Side-chain replacements in a minibinder against the DNA polymerase V autoproteolytic subunit

The target was the translesion error-prone DNA polymerase V autoproteolytic subunit from Alphaproteobacteria.

Target sequence: MPEFDLGHVVKRSQVDLPLYASPVEAGFPSPANDYLETVLDLNEFLVQRPAATFLVRVQGDSMKDAGILNGSILVVDSSIEPQNGMIVLAIVDNEFTVKRLVKVRKTWTLQPENPGYSAIKVTKDTEIRGVITASIQKFGSSF

Starting binder sequence: MRRIEAEEDLLATRRVGRRRVATYRVRVRLGGREWEFLFFGTEPEARRRARRFLRELRRFLAR

The two are predicted to dock like this:
């Protein structure tokens, strides 16, 4: 199941959906973007390194207990060196995933923040694409 | 300009190995809509990110 969108092709069963290619220049996607983006430059508030930063949209709930809900927009900073305890965007088995990077003994793992999902060991085939510094969700929809 | 209401709280903190990680939340109400911004990192990093956002938001409100 795809868990997030990188502004290019998102696989959800059989459909590819391009969403973002240069998130800093496009601003934050939201139903209130005419309203909030007109009033505030959210890129400047949330993005420290615009050339190394992009936005992805989350599809799925493996990070629910970290507050990252389905449909959240994540700020990904590729200039930050991943460290123990950071939430990261990774590629595993040619699919993007958002997980917490945790060192258990001497083994790096990608840990979900949802008991319904299993941790994934980091291998030489795992690619970490950046560190999640912020998430944005419209609040006030039912939930 | 419309009134913006914003509230910050420490949503979670925990130890991962030798690091203390945290999530700070800023809820923003603007124009009848509500937004949730979460800021992640070590406790000082997450707090700094949240407070920077709040400072800039409040500066904007004072204009």
């Amino acid at each position: 199941m795809p868990e997030f969108d990188l502004g290019h092709v998102v696989k959800r069963s059989q459909v590819d959906l391009p969403l973002y290619a240069s998130p800093v220049e496009a601003g934050f996607p939201s139903p209130a973007n005419d309203y909030l983006e007109t009033v505030l430059d959210l890129n400047e508030f949330l993005v420290q390194r615009p050339a190394a930063t992009f936005l992805v949209r989350v599809q799925g709930d493996s990070m629910k207990d970290a507050g990252i809900l389905n449909g959240s927009i994540l700020v990904v900073d590729s200039s930050i060196e991943p460290q123990n305890g950071m939430i990261v965007l990774a590629i595993v088995d040619n699919e993007f995933t958002v997980k917490r990077l945790v060192k258990v003994r001497k083994t790096w793992t990608l840990q979900p923040e949802n008991p319904g999902y299993s941790a994934i060991k980091v291998t030489k085939d795992t690619e970490i694409r950046g560190v999640i510094t912020a998430s944005i969700q419209k609040f006030g929809s039912s939930f | 300009m419309r009134r913006i209401e914003a509230e910050e709280d420490l949503l979670a903190t925990r130890r991962v190995g030798r690091r203390r990680v945290a999530t700070y939340r800023v809820r923003v109400r603007l124009g009848g809509r509500e937004w949730e911004f979460l800021f992640f990192g070590t406790e000082p990093e997450a707090r700094r990110r949240a407070r920077r956002f709040l400072r800039e938001l409040r500066r904007f409100l004072a204009r």

All structures and binding outcomes described here were predicted by computer, not measured.

1. The verdict on F40L/R52E/L57N was a large predicted loss of binding against the template, the best design so far and here the starting binder. Binder Phe40 had packed against target Ile68, Ile87 and Ile132 through Ser135, while binder Leu57 met target Leu40 and Arg52 only grazed the target. The mutant had no reliable placement. Shrinking the aromatic anchor or making Leu57 polar could each have contributed.

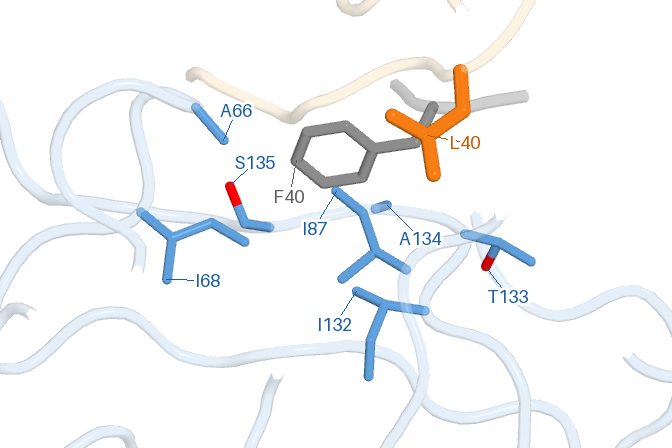
F40L on the earlier pose near target Ile68, Ile87 and Ile132, with the old side chain gray, the new orange and target residues blue. Dashes in these pictures mark polar contacts in a single prediction; a bond that most other predictions lack is treated as absent in the text.

2. With L30F/F39L/F53Y introduced, predicted affinity fell sharply, and no dependable complex emerged. Binder Phe39 in the third strand and Phe53 in the helix had both rested on target Leu46, and binder Leu30 on target Tyr35. A smaller residue at 39 or a hydroxyl at 53 may have spoiled this nonpolar fit.

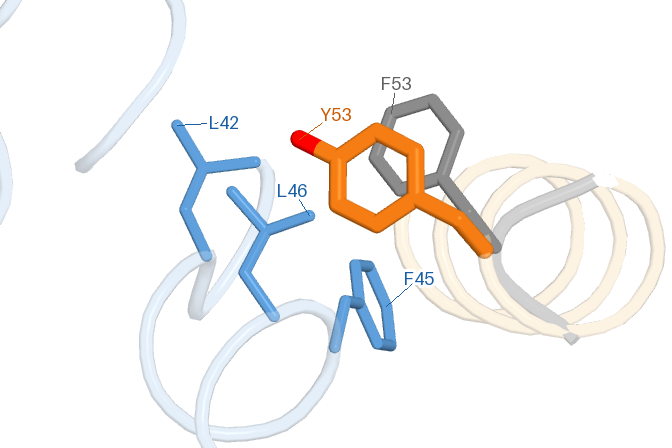
F53Y on the earlier pose, with target Leu42, Phe45 and Leu46.

3. As for F37L, the binder ended up binding better in the prediction, and this mutant became the template. In the third strand, Phe37 had touched target Leu42, Leu46 and Ile136; leucine kept only the last two. The gain belonged to this lone replacement, perhaps because a smaller, more flexible side chain settled more easily there.

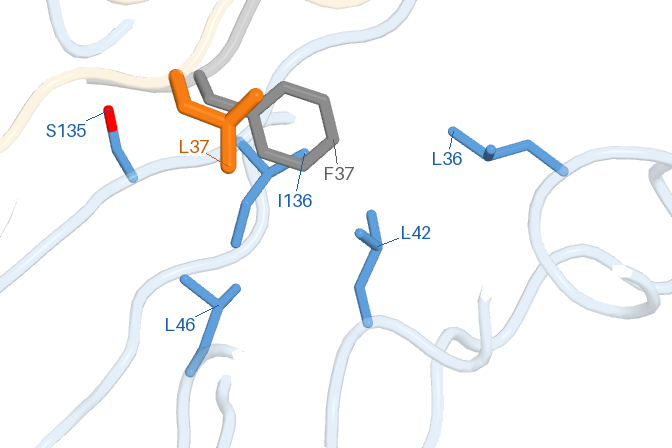
F37L with target Leu42, Leu46 and Ile136.

4. The R19P/R33D/E56R mutant was predicted to be comparable to the template, which was kept. Binder Asp33 formed a salt bridge with target Lys138, and binder Arg56 hydrogen-bonded to the backbone of target Glu44. Proline, however, lost the hydrogen bonds from binder Arg19 to target Gln83 and Asn84. Gains and losses may have cancelled.

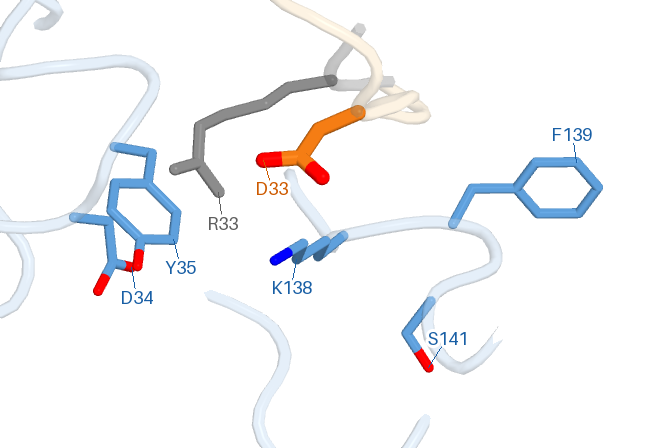
R33D with target Tyr35 and Lys138.

5. I4L/V21I/E34R was probably indistinguishable from the template in predicted binding and was not kept. Binder position 4 stayed clear of the target, while Ile21 added target Arg100 to its contact with Gly85. Binder position 34 still packed on target Phe139 and paired with its backbone, an interaction that plausibly explained the tolerance of a charge reversal.

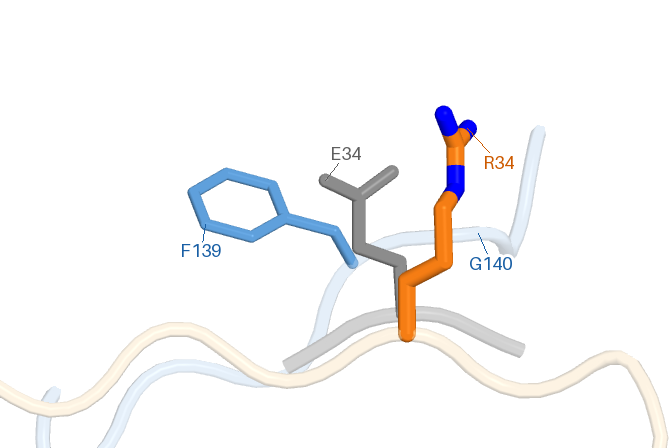
E34R with target Phe139 and Gly140.

6. For G17I/L30Q/R49I, the computed verdict was strongly destabilizing for binding. The mutant could not be placed with confidence. In the template, binder Arg49 leaned on target Thr133, Gly17 just brushed target Asn84, and Leu30 had no lasting contact. These contacts explained little, although losing a loop glycine or making Leu30 polar might have disturbed the binder's own fold.

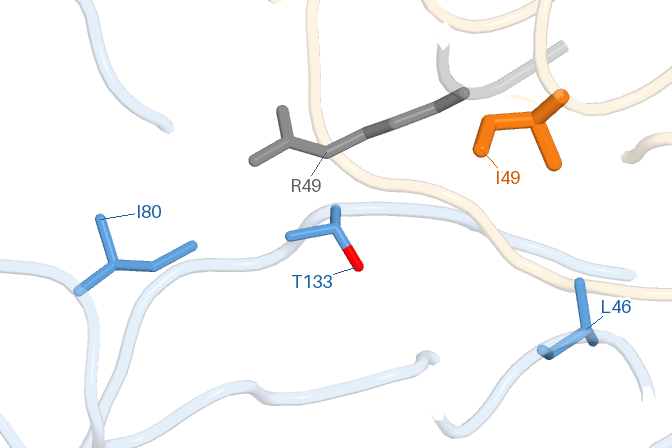
R49I on the earlier pose, with target Ile80 and Thr133.

7. Once F40L/F53Y/F60M was introduced, modelled affinity dropped steeply, leaving no trustworthy pose. Three binder phenylalanines had changed at once: the anchor at 40, and the helix residues 53 and 60, which together covered target Leu40, Leu42, Phe45 and Leu46. F40L and F53Y had each appeared in an earlier loss, but neither was isolated.

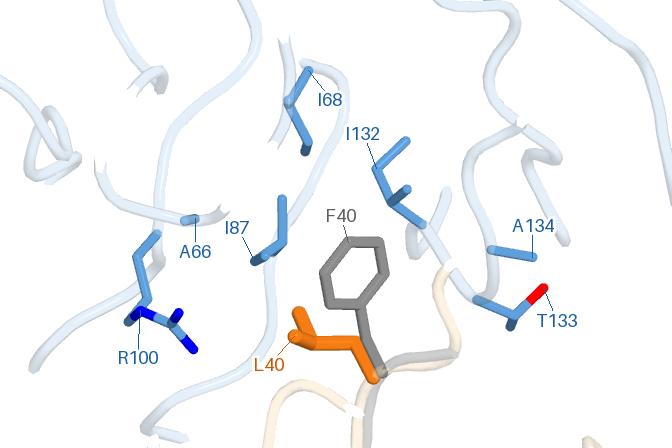
F40L on the earlier pose, with target Ile68, Ile87 and Ile132.

8. W35F/L37F/L57V left the binder binding far worse in the prediction, without a credible complex. Binder Trp35 had lain against target Leu36 and Lys138, and binder Leu57 against target Leu40. Since the starting binder had docked with Phe37, the smaller side chains at 35 and 57 seemed likelier causes than that reversion alone.

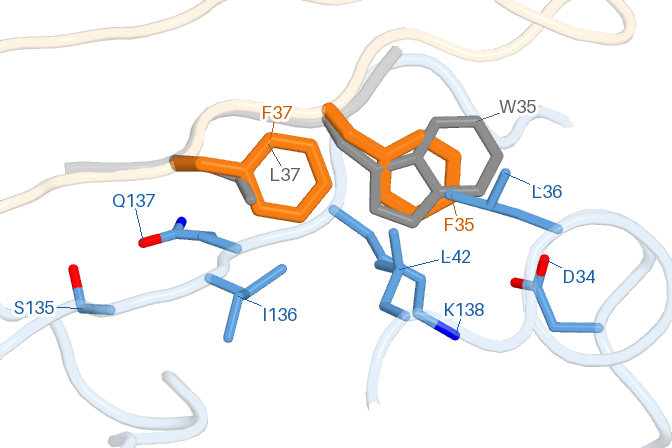
W35F and L37F on the earlier pose, with target Leu36, Ile136 and Lys138.

9. The L11F/V16I/E34R mutant was a stronger predicted binder than the template and replaced it. In the first strand, Phe11 reached target Gly67, where leucine had made no steady contact. Binder Ile16 kept target Gly85 and Val102 and exchanged Asn84 for Arg100, while binder Arg34 held the same contacts as glutamate. The two larger hydrophobic residues plausibly helped, though their shares were unknown.

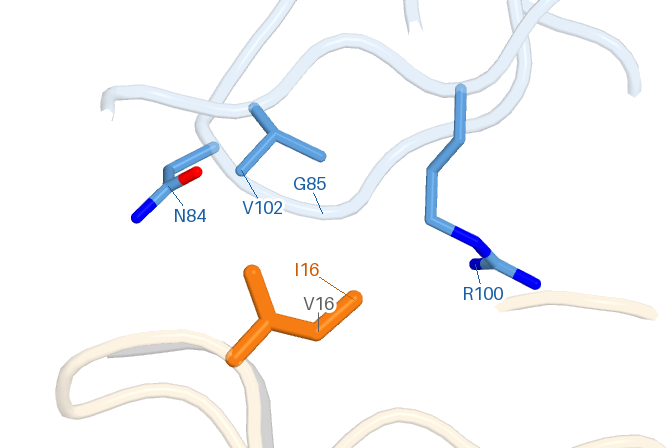
V16I with target Gly85, Arg100 and Val102.

10. T23I was probably much looser than the template, by prediction, and yielded no reliable pose. Binder Thr23, in the second strand, had no persistent target contact, so the contacts did not explain this result. A hydroxyl may have been needed there, or isoleucine may have been too bulky.

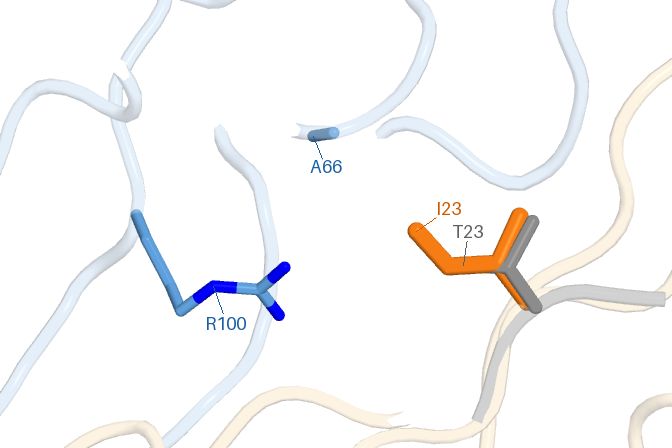
T23I on the earlier pose, with target Ala66 and Arg100.

11. R33K/R34K/F40K was judged severely destabilizing for predicted binding, and its placement was uncertain. The first two replacements kept their positive charge beside target Lys138 and Phe139. The third put a charge where binder Phe40 had met three target isoleucines. Burying a charge is costly, which made Lys40 the leading suspect.

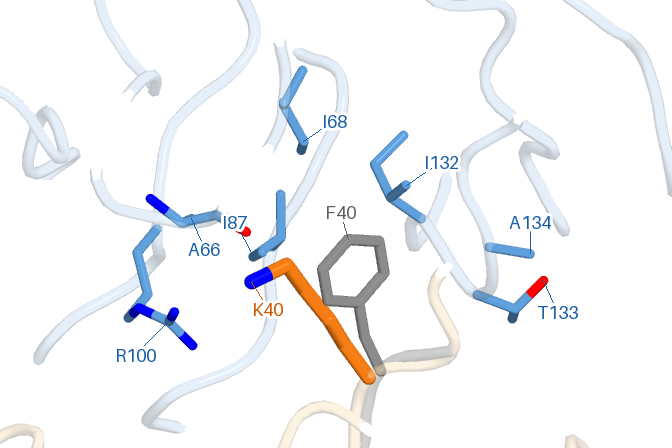
F40K on the earlier pose, with target Ile68, Ile87 and Ile132.

12. With R14L/V21T/L38F in place, computed affinity fell a long way, and no convincing complex remained. Leucine could not retain the salt bridge from binder Arg14 to target Glu113. Threonine added polarity where binder Val21 had met target Gly85, and phenylalanine added bulk where binder Leu38 had met target Gly67. Any of these might have mattered.

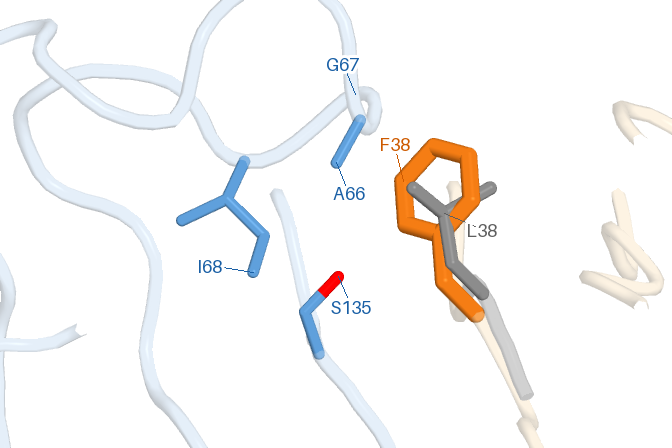
L38F on the earlier pose, with target Gly67 and Ser135.

13. As for F11L/I16N/R33E, the binder was predicted to bind worse, and the template stood. Binder Leu11 lost the contact with target Gly67, and binder Asn16 gave up target Arg100 and Val102, touching only Asn84 and Gly85. Binder Glu33 gained a salt bridge to target Lys138, which apparently could not make up for the lost packing.

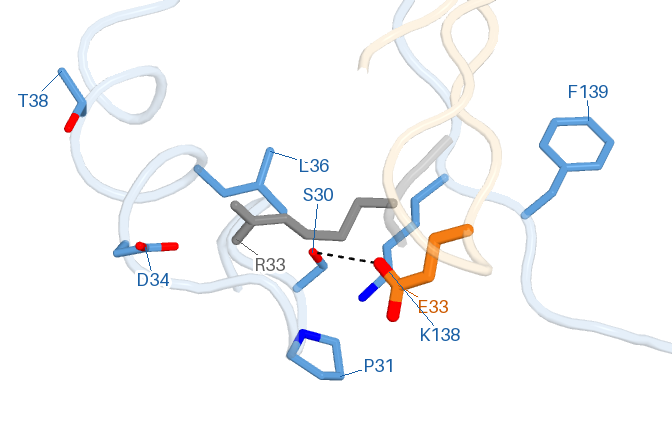
R33E with target Lys138 and Phe139.

14. The V21T/L37M/F40M mutant was a far weaker predicted binder than the template, with no well-defined pose. Methionine kept binder positions 37 and 40 hydrophobic but lacked the shape of the leucine against target Leu46 and Ile136, or of the ring against target Ile87. V21T also recurred, so its effect could not be separated from theirs.

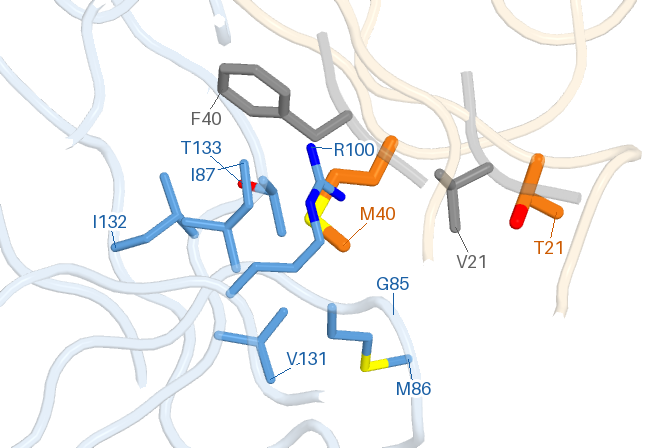
F40M and V21T on the earlier pose, with target Gly85, Ile87 and Ile132.

15. V28I/R33E/L38N was predicted to be tighter than the template and took its place. Binder Asn38 kept the backbone pairing with target Ser135 and added hydrogen bonds to that serine and to the backbone of target Gly67. Binder Glu33 formed a salt bridge with target Lys138, replacing a like-charged arginine, while binder Ile28 only grazed target Leu42. Elsewhere, binder Thr23 came to rest on target Ala66, and binder Arg19 lost its bond to target Gln83. Better polar matching probably helped, though no replacement was isolated.

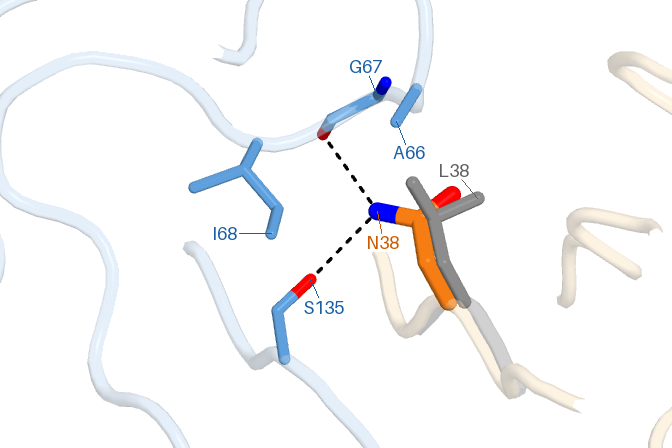
L38N with target Gly67 and Ser135.

16. The verdict on G31A/R34Y/E56R was neutral for predicted binding, so the template stayed. Binder Ala31 lost glycine's faint loop contacts, and binder Tyr34 kept target Phe139 but lost Phe143. Binder Arg56 hydrogen-bonded to the backbone of target Phe45 and Val47, yet once again a mutant with new bonds from this position brought no net gain.

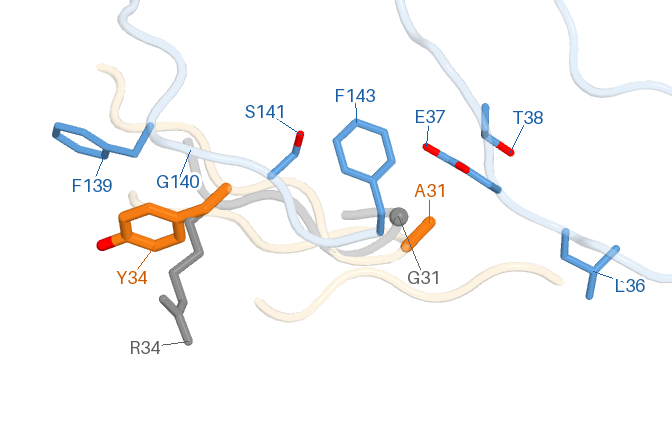
R34Y and G31A with target Phe139 and Phe143.

The best design was mutant 15, carrying L11F/V16I/V28I/R33E/E34R/F37L/L38N. It was predicted to bind far better than the starting binder, with a confidently modelled interface.

Final binder sequence: MRRIEAEEDLFATRRIGRRRVATYRVRIRLGGERWELNFFGTEPEARRRARRFLRELRRFLAR

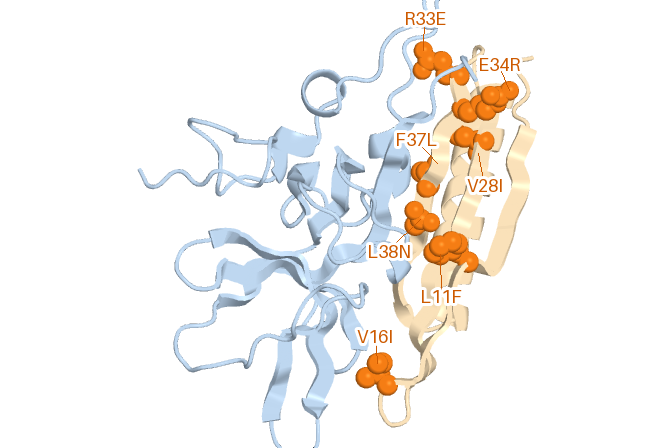
The final complex, with the target pale blue, the binder pale orange and side chains that differ from the start as orange spheres.

The predictions favored a binder whose third strand paired, through positions 34, 36, 38 and 40, with the backbone of target Phe139, Gln137, Ser135 and Thr133. They favored Phe40 against the target's isoleucines, and Trp35, Leu37, Phe39, Phe53, Leu57 and Phe60 over the nonpolar surface around target Leu42, Phe45, Leu46 and Ile136. The best design also had hydrophobic bulk at binder positions 11 and 16, an acid at 33 facing target Lys138, asparagine at 38, and Arg14 paired with target Glu113. Binder positions 34 and 56 accepted varied side chains.

The clearest replacement to avoid was isoleucine at binder position 23, where threonine ultimately hydrogen-bonded to the backbone of target Ala66. Every mutant that replaced binder Phe40, shortened Leu57, or carried F53Y or V21T also suffered a large predicted loss, although always alongside other replacements.